The target is an HD domain-containing protein.

Target sequence: MTTNPHPHENLDLKPVLEAVLKDYELPLTGDHGIIHWARVLENGLLVGRHAGANLRVVSLFAVLHDSQRINECSDPAHGPRAALFAEGLQGQVFQLDAGELELLKTACRGHTHEKHHPDVTIQTCWDADRLDLGRVGITPHPNYLNTSHAKLKETILWADGRASMRFIPELIQKNWGIDVRRIRG

Starting nanobody sequence: EVQLVESGGGLVQPGGSLRLSCAASGFTFSSYVMSWVRQAPGKGLEWIGRIFPDGGTNYNPSLESLVTISRDNSKNTLYLQMNSLRAEDTATYYCARMDLTPGGSPTFMGYWGQGTTVTVSS

In silico complex, binder last:
């Protein structure tokens, strides 16, 4: 499988992040904010490379999936709102083909309430998110994971350790230009 | 049946302090992450913080200097200490048990109490 795996892996997420943050009202460094998005991105790239997922969709999911939350507590409609928001950015901020856009929307729409999915890209999106549960004190369980790589004990320990210790990925500063140490809340 | 009952609300002057309690029953309290949230009149829910079974805490950064969450697992009780209260802290305060959605995502208000009202007024 040597088809062009890298040309769109350089998707510049900064314009997507700027679009998200324009109207984002929650604390940027809260439970569902930019540090979470960055860890989901790194989880998703790791798992997705092993699973053969569409990494453009995985990358967009990481920044978009929680972008339309209106609170940190209970927000059952935030997935559907994220899917609609992503559709609104299509052709403006990023360009996916129709199949890729549908994968992104489906991943966003179902990420909180659907447990499993047969599509490897959607599986990777949800695994990436669920591997970050340690941030809220829940150890990820293989029963809620989809891909074989995400279910590995060492993958879960690695991701849970990062989430529990509130690790801040360097990409936030290096790629997104955001200094989270200057953001209090 | 899971029950959470908040208490300790009331009228307090600006600059004052107040301690809220939450009595838990119907589940193994010591095994759950617990949260405090509040809702000011006409506003949405605002997360205050959470406390882990081992006593570790995370707070909303905007409130971190004003609040302390603690728990007494032997009494099945969660506490919220609030200091230097201001008029904008007027709200109904809820305790909540963190749970998982059917898909395995966190929900911080899977079960929550009736709330207790704090009014900060001179």
């Amino acid at each position: 499988m040597t088809t062009n795996p890298h040309p769109h892996e350089n998707l510049d997420l900064k314009p997507v992040l700027e679009a998200v943050l324009k109207d984002y009202e929650l604390p940027l460094t809260g439970d569902h904010g930019i540090i979470h998005w960055a860890r989901v991105l790194e989880n998703g790239l790791l798992v997705g490379r092993h699973a053969g997922a569409n990494l453009r969709v995985v990358s967009l999911f990481a920044v978009l999936h929680d972008s339309q939350r209106i609170n940190e507590c209970s927000d059952p409609a935030h997935g559907p709102r994220a899917a609609l928001f992503a559709e609104g950015l299509q052709g403006q901020v990023f360009q996916l083909d129709a199949g890729e856009l549908e994968l992104l929307k489906t991943a966003c729409r179902g990420h909180t309430h659907e447990k499993h999915h047969p599509d490897v890209t959607i599986q990777t999106c949800w695994d990436a998110d669920r591997l970050d549960l340690g941030r809220v004190g829940i150890t990820p369980h293989p029963n809620y994971l989809n891909t074989s790589h995400a279910k590995l004990k060492e993958t879960i320990l690695w991701a849970d350790g990062r989430a529990s210790m509130r690790f801040i990925p360097e990409l936030i500063q290096k790629n997104w230009g955001i200094d989270v140490r200057r953001i209090r809340g | 049946e899971v029950q959470l009952v908040e208490s300790g609300g009331g009228l307090v002057q600006p600059g004052g302090s107040l301690r809220l309690s939450c009595a838990a029953s119907g589940f193994t309290f010591s095994s759950y992450v617990m949260s405090w949230v509040r809702q000011a009149p006409g506003k949405g829910l605002e997360w205050i913080g959470r406390i882990f079974p081992d006593g570790g805490t995370n707070y909303n950064p905007s409130l971190e200097s004003l609040v302390t969450i603690s728990r007494d697992n032997s009494k099945n009780t969660l506490y919220l200490q609030m200091n230097s209260l201001r008029a904008e802290d007027t709200a109904t305060y809820y305790c909540a048990r963190m749970d998982l959605t059917p898909g395995g995502s966190p929900t911080f208000m899977g079960y929550w109490g009736q709330g207790t009202t704090v009014t900060v007024s001179s």

The structures and binding effects described here come from computational prediction, so they are plausible estimates rather than measurements.

The first candidate makes the swaps R50H, M98W and G103L in the starting nanobody and is expected to be a much weaker binder. Before the swaps, binder R50 forms a salt bridge with target D31, binder M98 rests against target V136 and I138, and the backbone of binder G103 hydrogen-bonds to target T112 and R130. The candidate cannot be placed reliably on the target. Lost charge and added bulk are both plausible causes, and the starting nanobody remains the parent sequence.

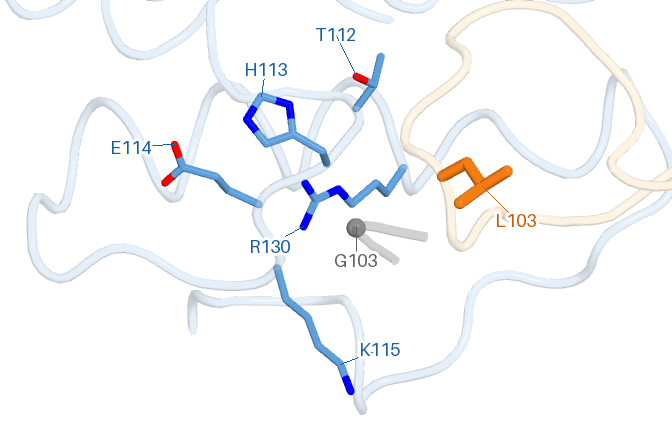
G103L overlaid on the parent's pose, with the old residue in gray, the new side chain in orange and target residues including T112, H113 and R130 in blue. Dashes in these pictures mark polar contacts in a single prediction; the text follows the consensus of the predictions, so the two can differ.

Combining L100F, G103L and G104R in the binder's CDR3 is predicted to be very harmful. In the parent sequence, L100 lies against target I138 and Y144, while binder G104 only grazes a patch that includes target R130. No dependable binding position emerges. Replacing consecutive glycines may prevent the loop from turning tightly, and the new arginine could repel target R130.

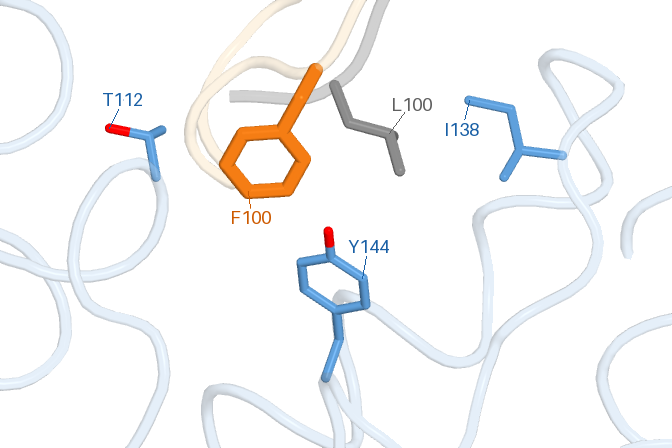
L100F overlaid on the parent's pose, beside target T112, I138 and Y144.

The CDR2 swaps R50K and F52M are predicted to be harmless but bring no gain, so the parent sequence stays. Binder K50 keeps the salt bridge to target D31, though it loses the arginine's contact with target V136. Binder F52 covers target V136 and G137, whereas methionine merely brushes target G137 and R166. This suggests that the positive charge matters more here than the exact packing.

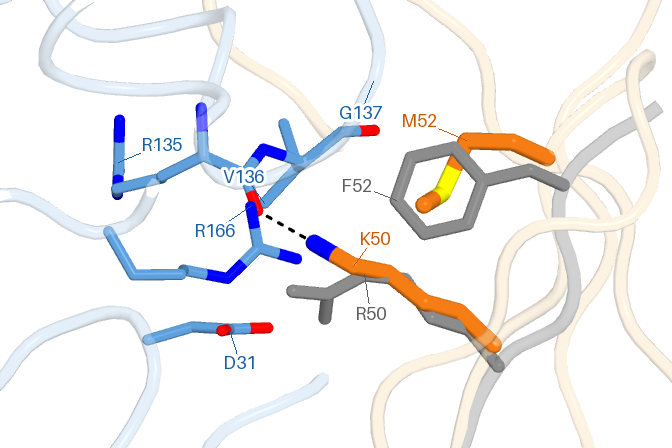
R50K and F52M with target D31, V136, G137 and R166.

Together, N58D, T101H and M109L are expected to hurt badly. In the parent sequence, N58 hydrogen-bonds to target R166, binder T101 bonds to the backbone of target T112, and binder M109 touches target C73. The new contacts are too uncertain to describe. Aspartate might seem a good partner for arginine, but target D31 is also nearby, and histidine may be too large to reproduce the threonine's bond.

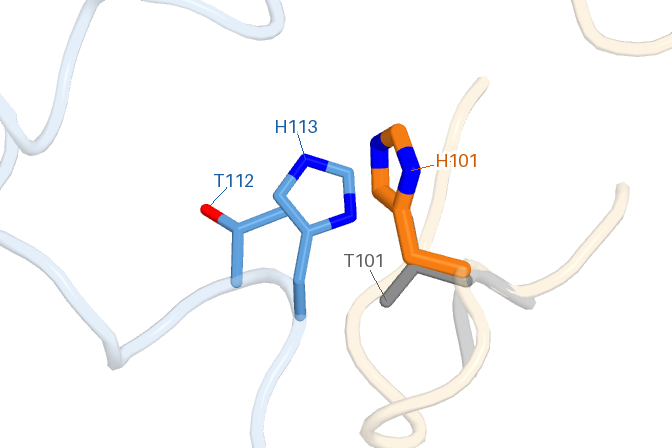
T101H next to target T112 and H113.

With N58R and T107N, the nanobody is expected to be a much stronger binder. Binder R58 trades the asparagine's hydrogen bond to target R166 for a salt bridge with target D31, and lies along target R166 despite their like charges. Binder T107 only skims target C73 and S74, and its replacement has no steady contact. Binder R50 also gains a hydrogen bond to the backbone of target E72. The added charge pairing is a plausible explanation, although neither swap is tested alone. This candidate becomes the parent sequence.

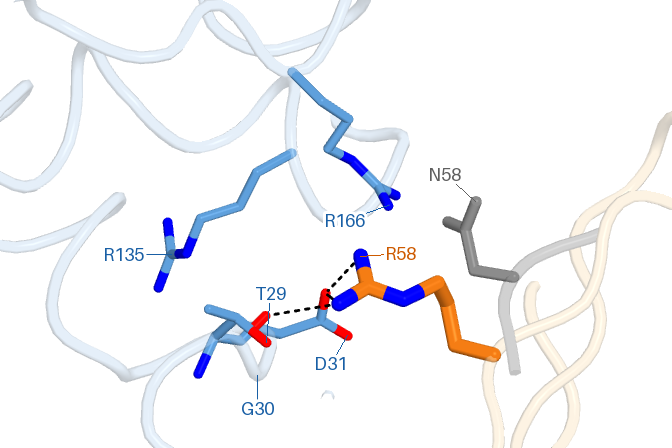
N58R among target T29, D31, R135 and R166.

A candidate carrying F52L, R58N and G103D is expected to bind far more weakly than this new parent, and its position on the target is unresolved. The swaps take the aromatic ring away from target V136 and G137 and remove the newly added partner for target D31. They also put a charged side chain where the binder's backbone closely approaches target T112, which may crowd the loop.

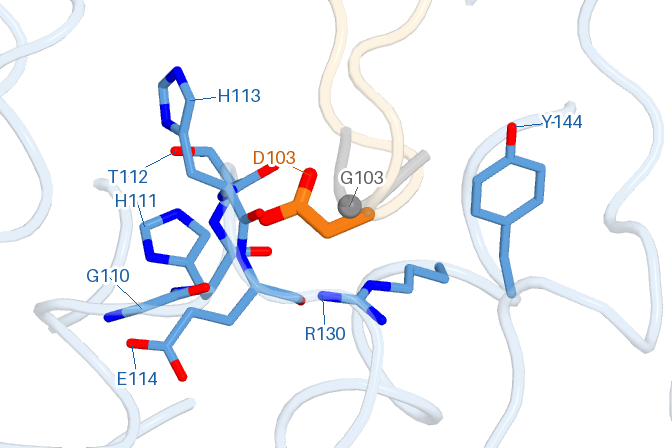
G103D superimposed on the parent's pose, near target H111, T112, E114 and R130.

The pair M98F and S105T is expected to help. Binder M98 touches only target I138 in the parent sequence, while phenylalanine spans target V136 and I138, a suitably nonpolar surface. Binder S105 sits against target T112, whereas threonine makes only glancing contact with target H111, T112, D129 and R130. Nearby, binder N107 gains a hydrogen bond to target S74, and binder F108 bonds backbone to backbone with target C73, although binder W47 loses contact with that cysteine. The benefit may come from fuller packing or a resettled loop, and both swaps are carried forward.

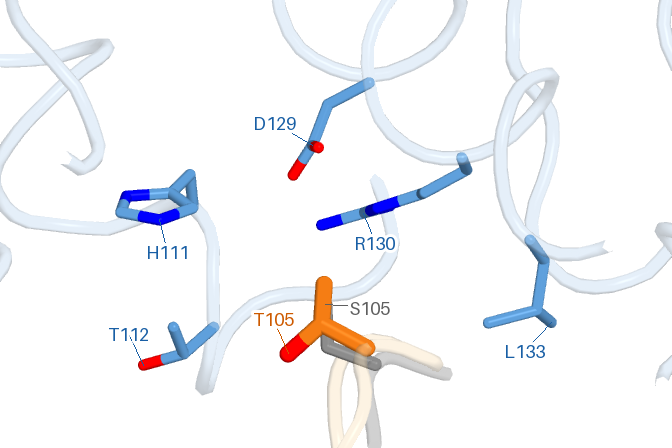
S105T with target H111, T112, D129 and R130.

Swapping three consecutive CDR3 residues, as P106T, N107L and F108M, is predicted to be highly harmful. In the parent sequence, P106 nestles against target L133 and V136, binder N107 bonds to target S74, and binder F108 contacts target H32, C73 and V136. No trustworthy complex is obtained. Leucine cannot make a side-chain hydrogen bond, and losing proline may loosen the loop.

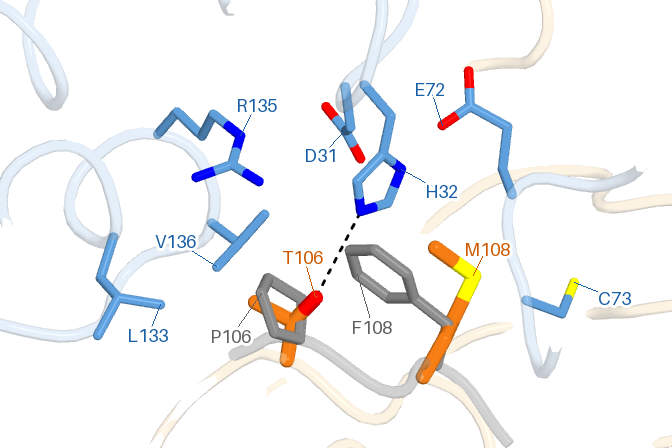
F108M and P106T with target H32, C73, L133 and V136.

G103E with P106A is expected to hurt severely, and the binder's placement becomes uncertain. Glutamate adds bulk and charge where the glycine backbone bonds to target T112 and R130. Alanine offers less surface than proline to target L133 and V136 and restrains the backbone less. Either change could disturb the shape of CDR3.

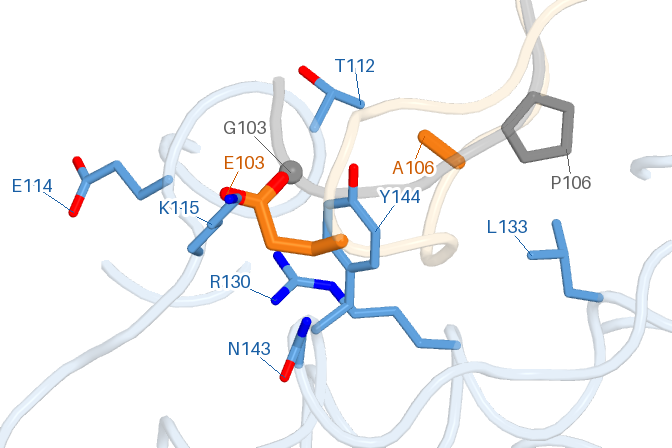
G103E and P106A laid onto the parent's pose, near target T112, R130, L133 and Y144.

The candidate with R58K and G103S is expected to be a far weaker binder. In the parent sequence, R58 pairs with target D31, lies against target R166 and hydrogen-bonds to the backbone of target T29. Lysine keeps the charge but lacks arginine's flat, hydrogen-bonding head, and even serine may be too much for the binder's turn beside target T112. Without a reliable structure, both explanations remain open.

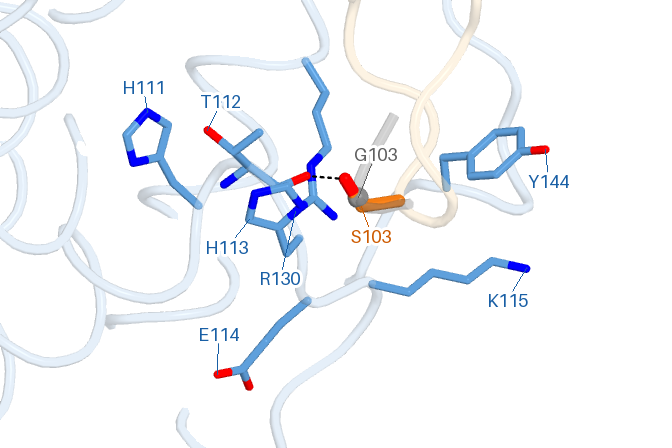
G103S beside target T112, H113 and R130.

Introducing T101G and T105I is predicted to do substantial harm. Binder T101 both touches target T112 and bonds to its backbone, and glycine has no side chain for either role. At binder position 105, isoleucine brings a larger nonpolar group toward charged target D129 and R130, which may suit them poorly. The resulting contacts cannot be assigned with confidence.

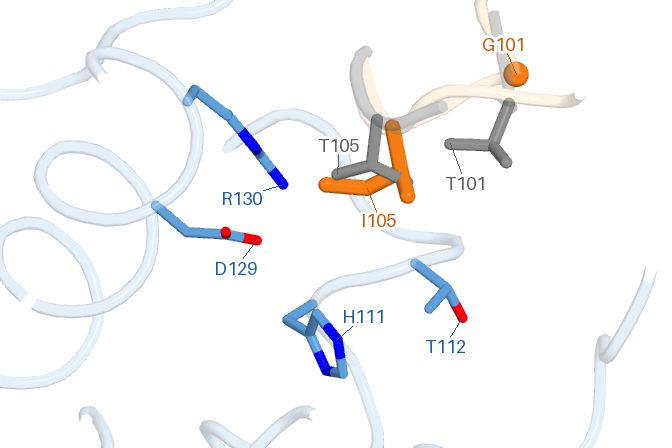
T105I and T101G near target H111, T112, D129 and R130.

R50L and F108Y together are expected to hurt greatly. Binder R50 forms salt bridges with target D31 and E72 in the parent sequence, and leucine cannot replace them. Tyrosine adds a hydroxyl to a ring already set against target H32, C73 and V136. The candidate finds no clear binding position; lost charge pairing is a likely contributor, though the larger ring may also matter.

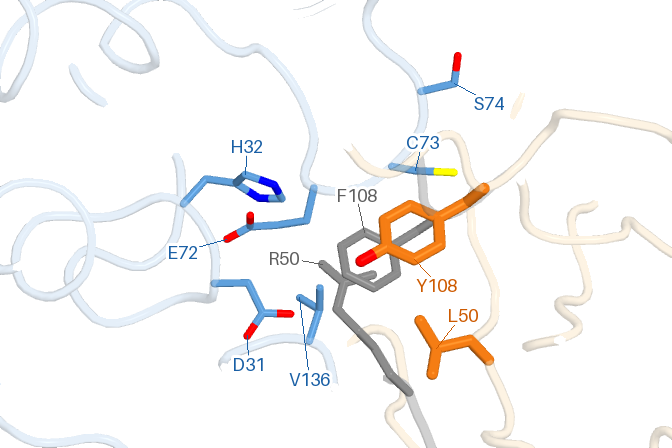
F108Y and R50L with target D31, H32, E72, C73 and V136.

A much weaker binder is also expected from R58W and L100F. Tryptophan cannot supply the arginine's salt bridge to target D31, and phenylalanine may fit poorly where binder L100 meets target L133 and Y144. The modelled complex is too uncertain to check either idea. L100F again appears in a poor candidate, but again not by itself.

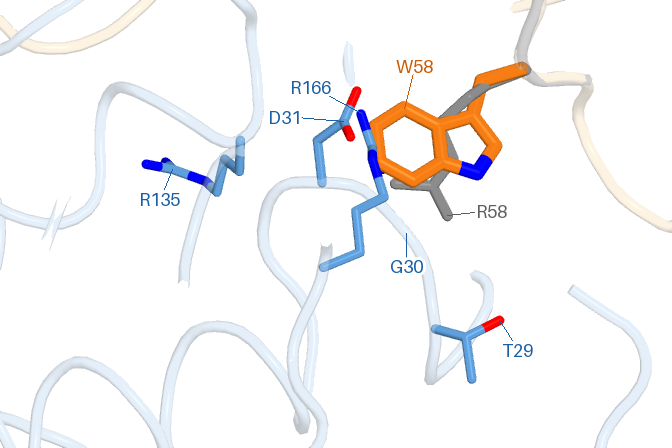
R58W overlaid on the parent's pose, among target T29, D31, R135 and R166.

The combination of P53T, F98M and F108E is predicted to be helpful and becomes the parent sequence. Binder position 53 has no steady target contact before or after, and the restored M98 reaches target V136 and I138 just as phenylalanine does. Binder E108 still touches target C73, but gives up the backbone bond to it and the ring's contacts with target H32 and V136. Elsewhere, binder W47 regains target C73, and binder N107 loses its bond to target S74. Binder R50 leaves target E72 to lie against target V136, near the like charge of target R166. These mixed changes do not readily explain the improvement.

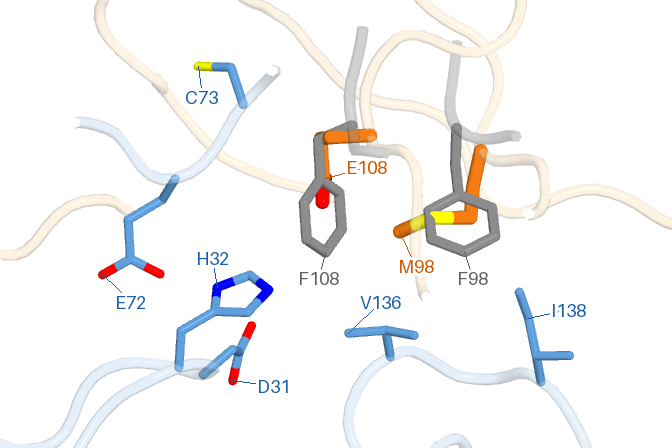
F108E and F98M with target H32, C73, V136 and I138.

Against this parent, M98A and G103D are expected to hurt considerably, leaving no well-defined complex. Alanine is probably too short to reach target V136 and I138 as methionine does. Aspartate again replaces the glycine whose backbone bonds to target T112 and R130, consistent with a turn that tolerates side chains poorly.

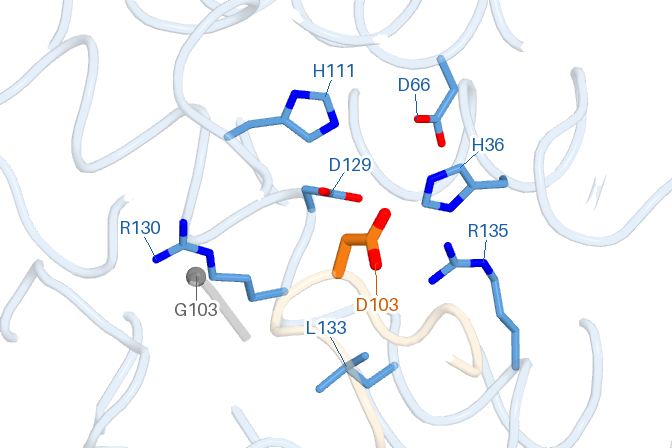
G103D superimposed on the parent's pose, with target H111, D129, R130 and L133.

The candidate bearing T101G, T105S and E108D is expected to be a weaker binder and is not kept. Binder G101 loses the threonine's hold on target T112 and only skims target Y144. Binder position 105 shifts from target H111 to target T112, where serine bonds to the backbone, and binder D108 retains contact with target C73. Binder R50 regains its bond to the backbone of target E72 but leaves target V136, and binder L45 loses target C73. The serine may partly cover for the missing threonine, which would fit a smaller setback than when T101G accompanies T105I.

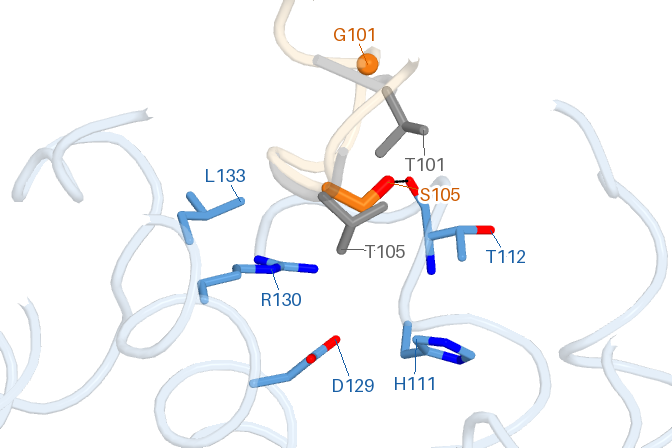
T105S and T101G beside target H111, T112, D129 and R130.

N107F paired with E108N is predicted to be strongly harmful. In the parent sequence, E108 rests against target C73, which binder N107 hardly reaches. The swaps add a large nonpolar ring and remove a negative charge, and no reliable binding position results. The modest original contacts do not account for so large a loss.

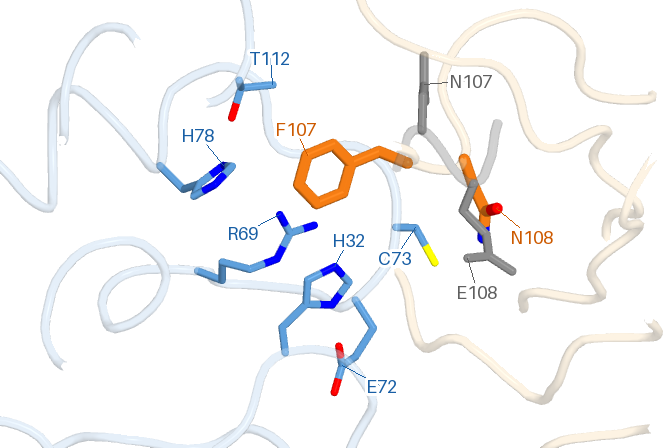
E108N and N107F near target H32, R69, E72 and C73.

The best design overall carries P53T, N58R, S105T, T107N and F108E. Its interface is modelled with confidence, and it is expected to be a much stronger binder than the starting nanobody.

Final sequence: EVQLVESGGGLVQPGGSLRLSCAASGFTFSSYVMSWVRQAPGKGLEWIGRIFTDGGTRYNPSLESLVTISRDNSKNTLYLQMNSLRAEDTATYYCARMDLTPGGTPNEMGYWGQGTTVTVSS

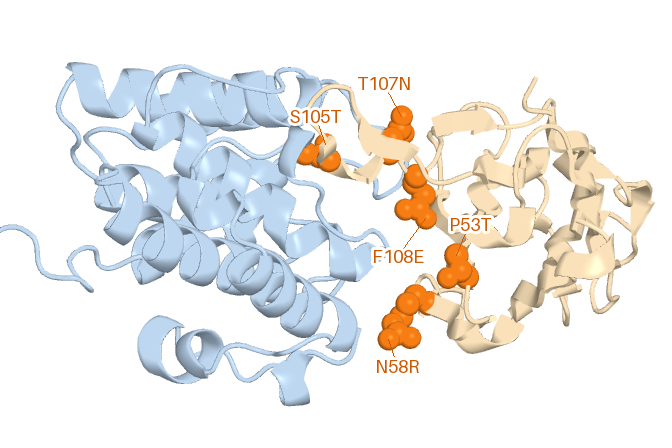
The final complex, with the target in pale blue, the binder in pale orange and the side chains that differ from the start as orange spheres.

The predictions favor a binder whose CDR2 brings positive charge to the region around target D31. Binder position 50 makes this salt bridge with either arginine or lysine. Arginine is also favored at binder position 58, although in the final complex it lies against target R166 without pairing with target D31. The nonpolar patch formed by target L133, V136, I138 and Y144 is served by binder F52, L100, P106 and either methionine or phenylalanine at position 98. Binder M109 and framework residues V37, L45 and W47 gather around target C73.

Beside target T112 and R130, the predictions favor threonine at binder position 101 for its hydrogen bond, glycine at 103 for a close backbone approach, and a small hydroxyl-bearing residue at 105. Binder position 108 need not be aromatic, since glutamate serves in the best design. The changes to avoid in the binder are any side chain at 103, loss of positive charge at 50 or 58, replacement of T101 or P106, phenylalanine at 100, and large nonpolar residues at 105 or 107. Because every candidate combines swaps, these preferences are inferred from patterns across the series.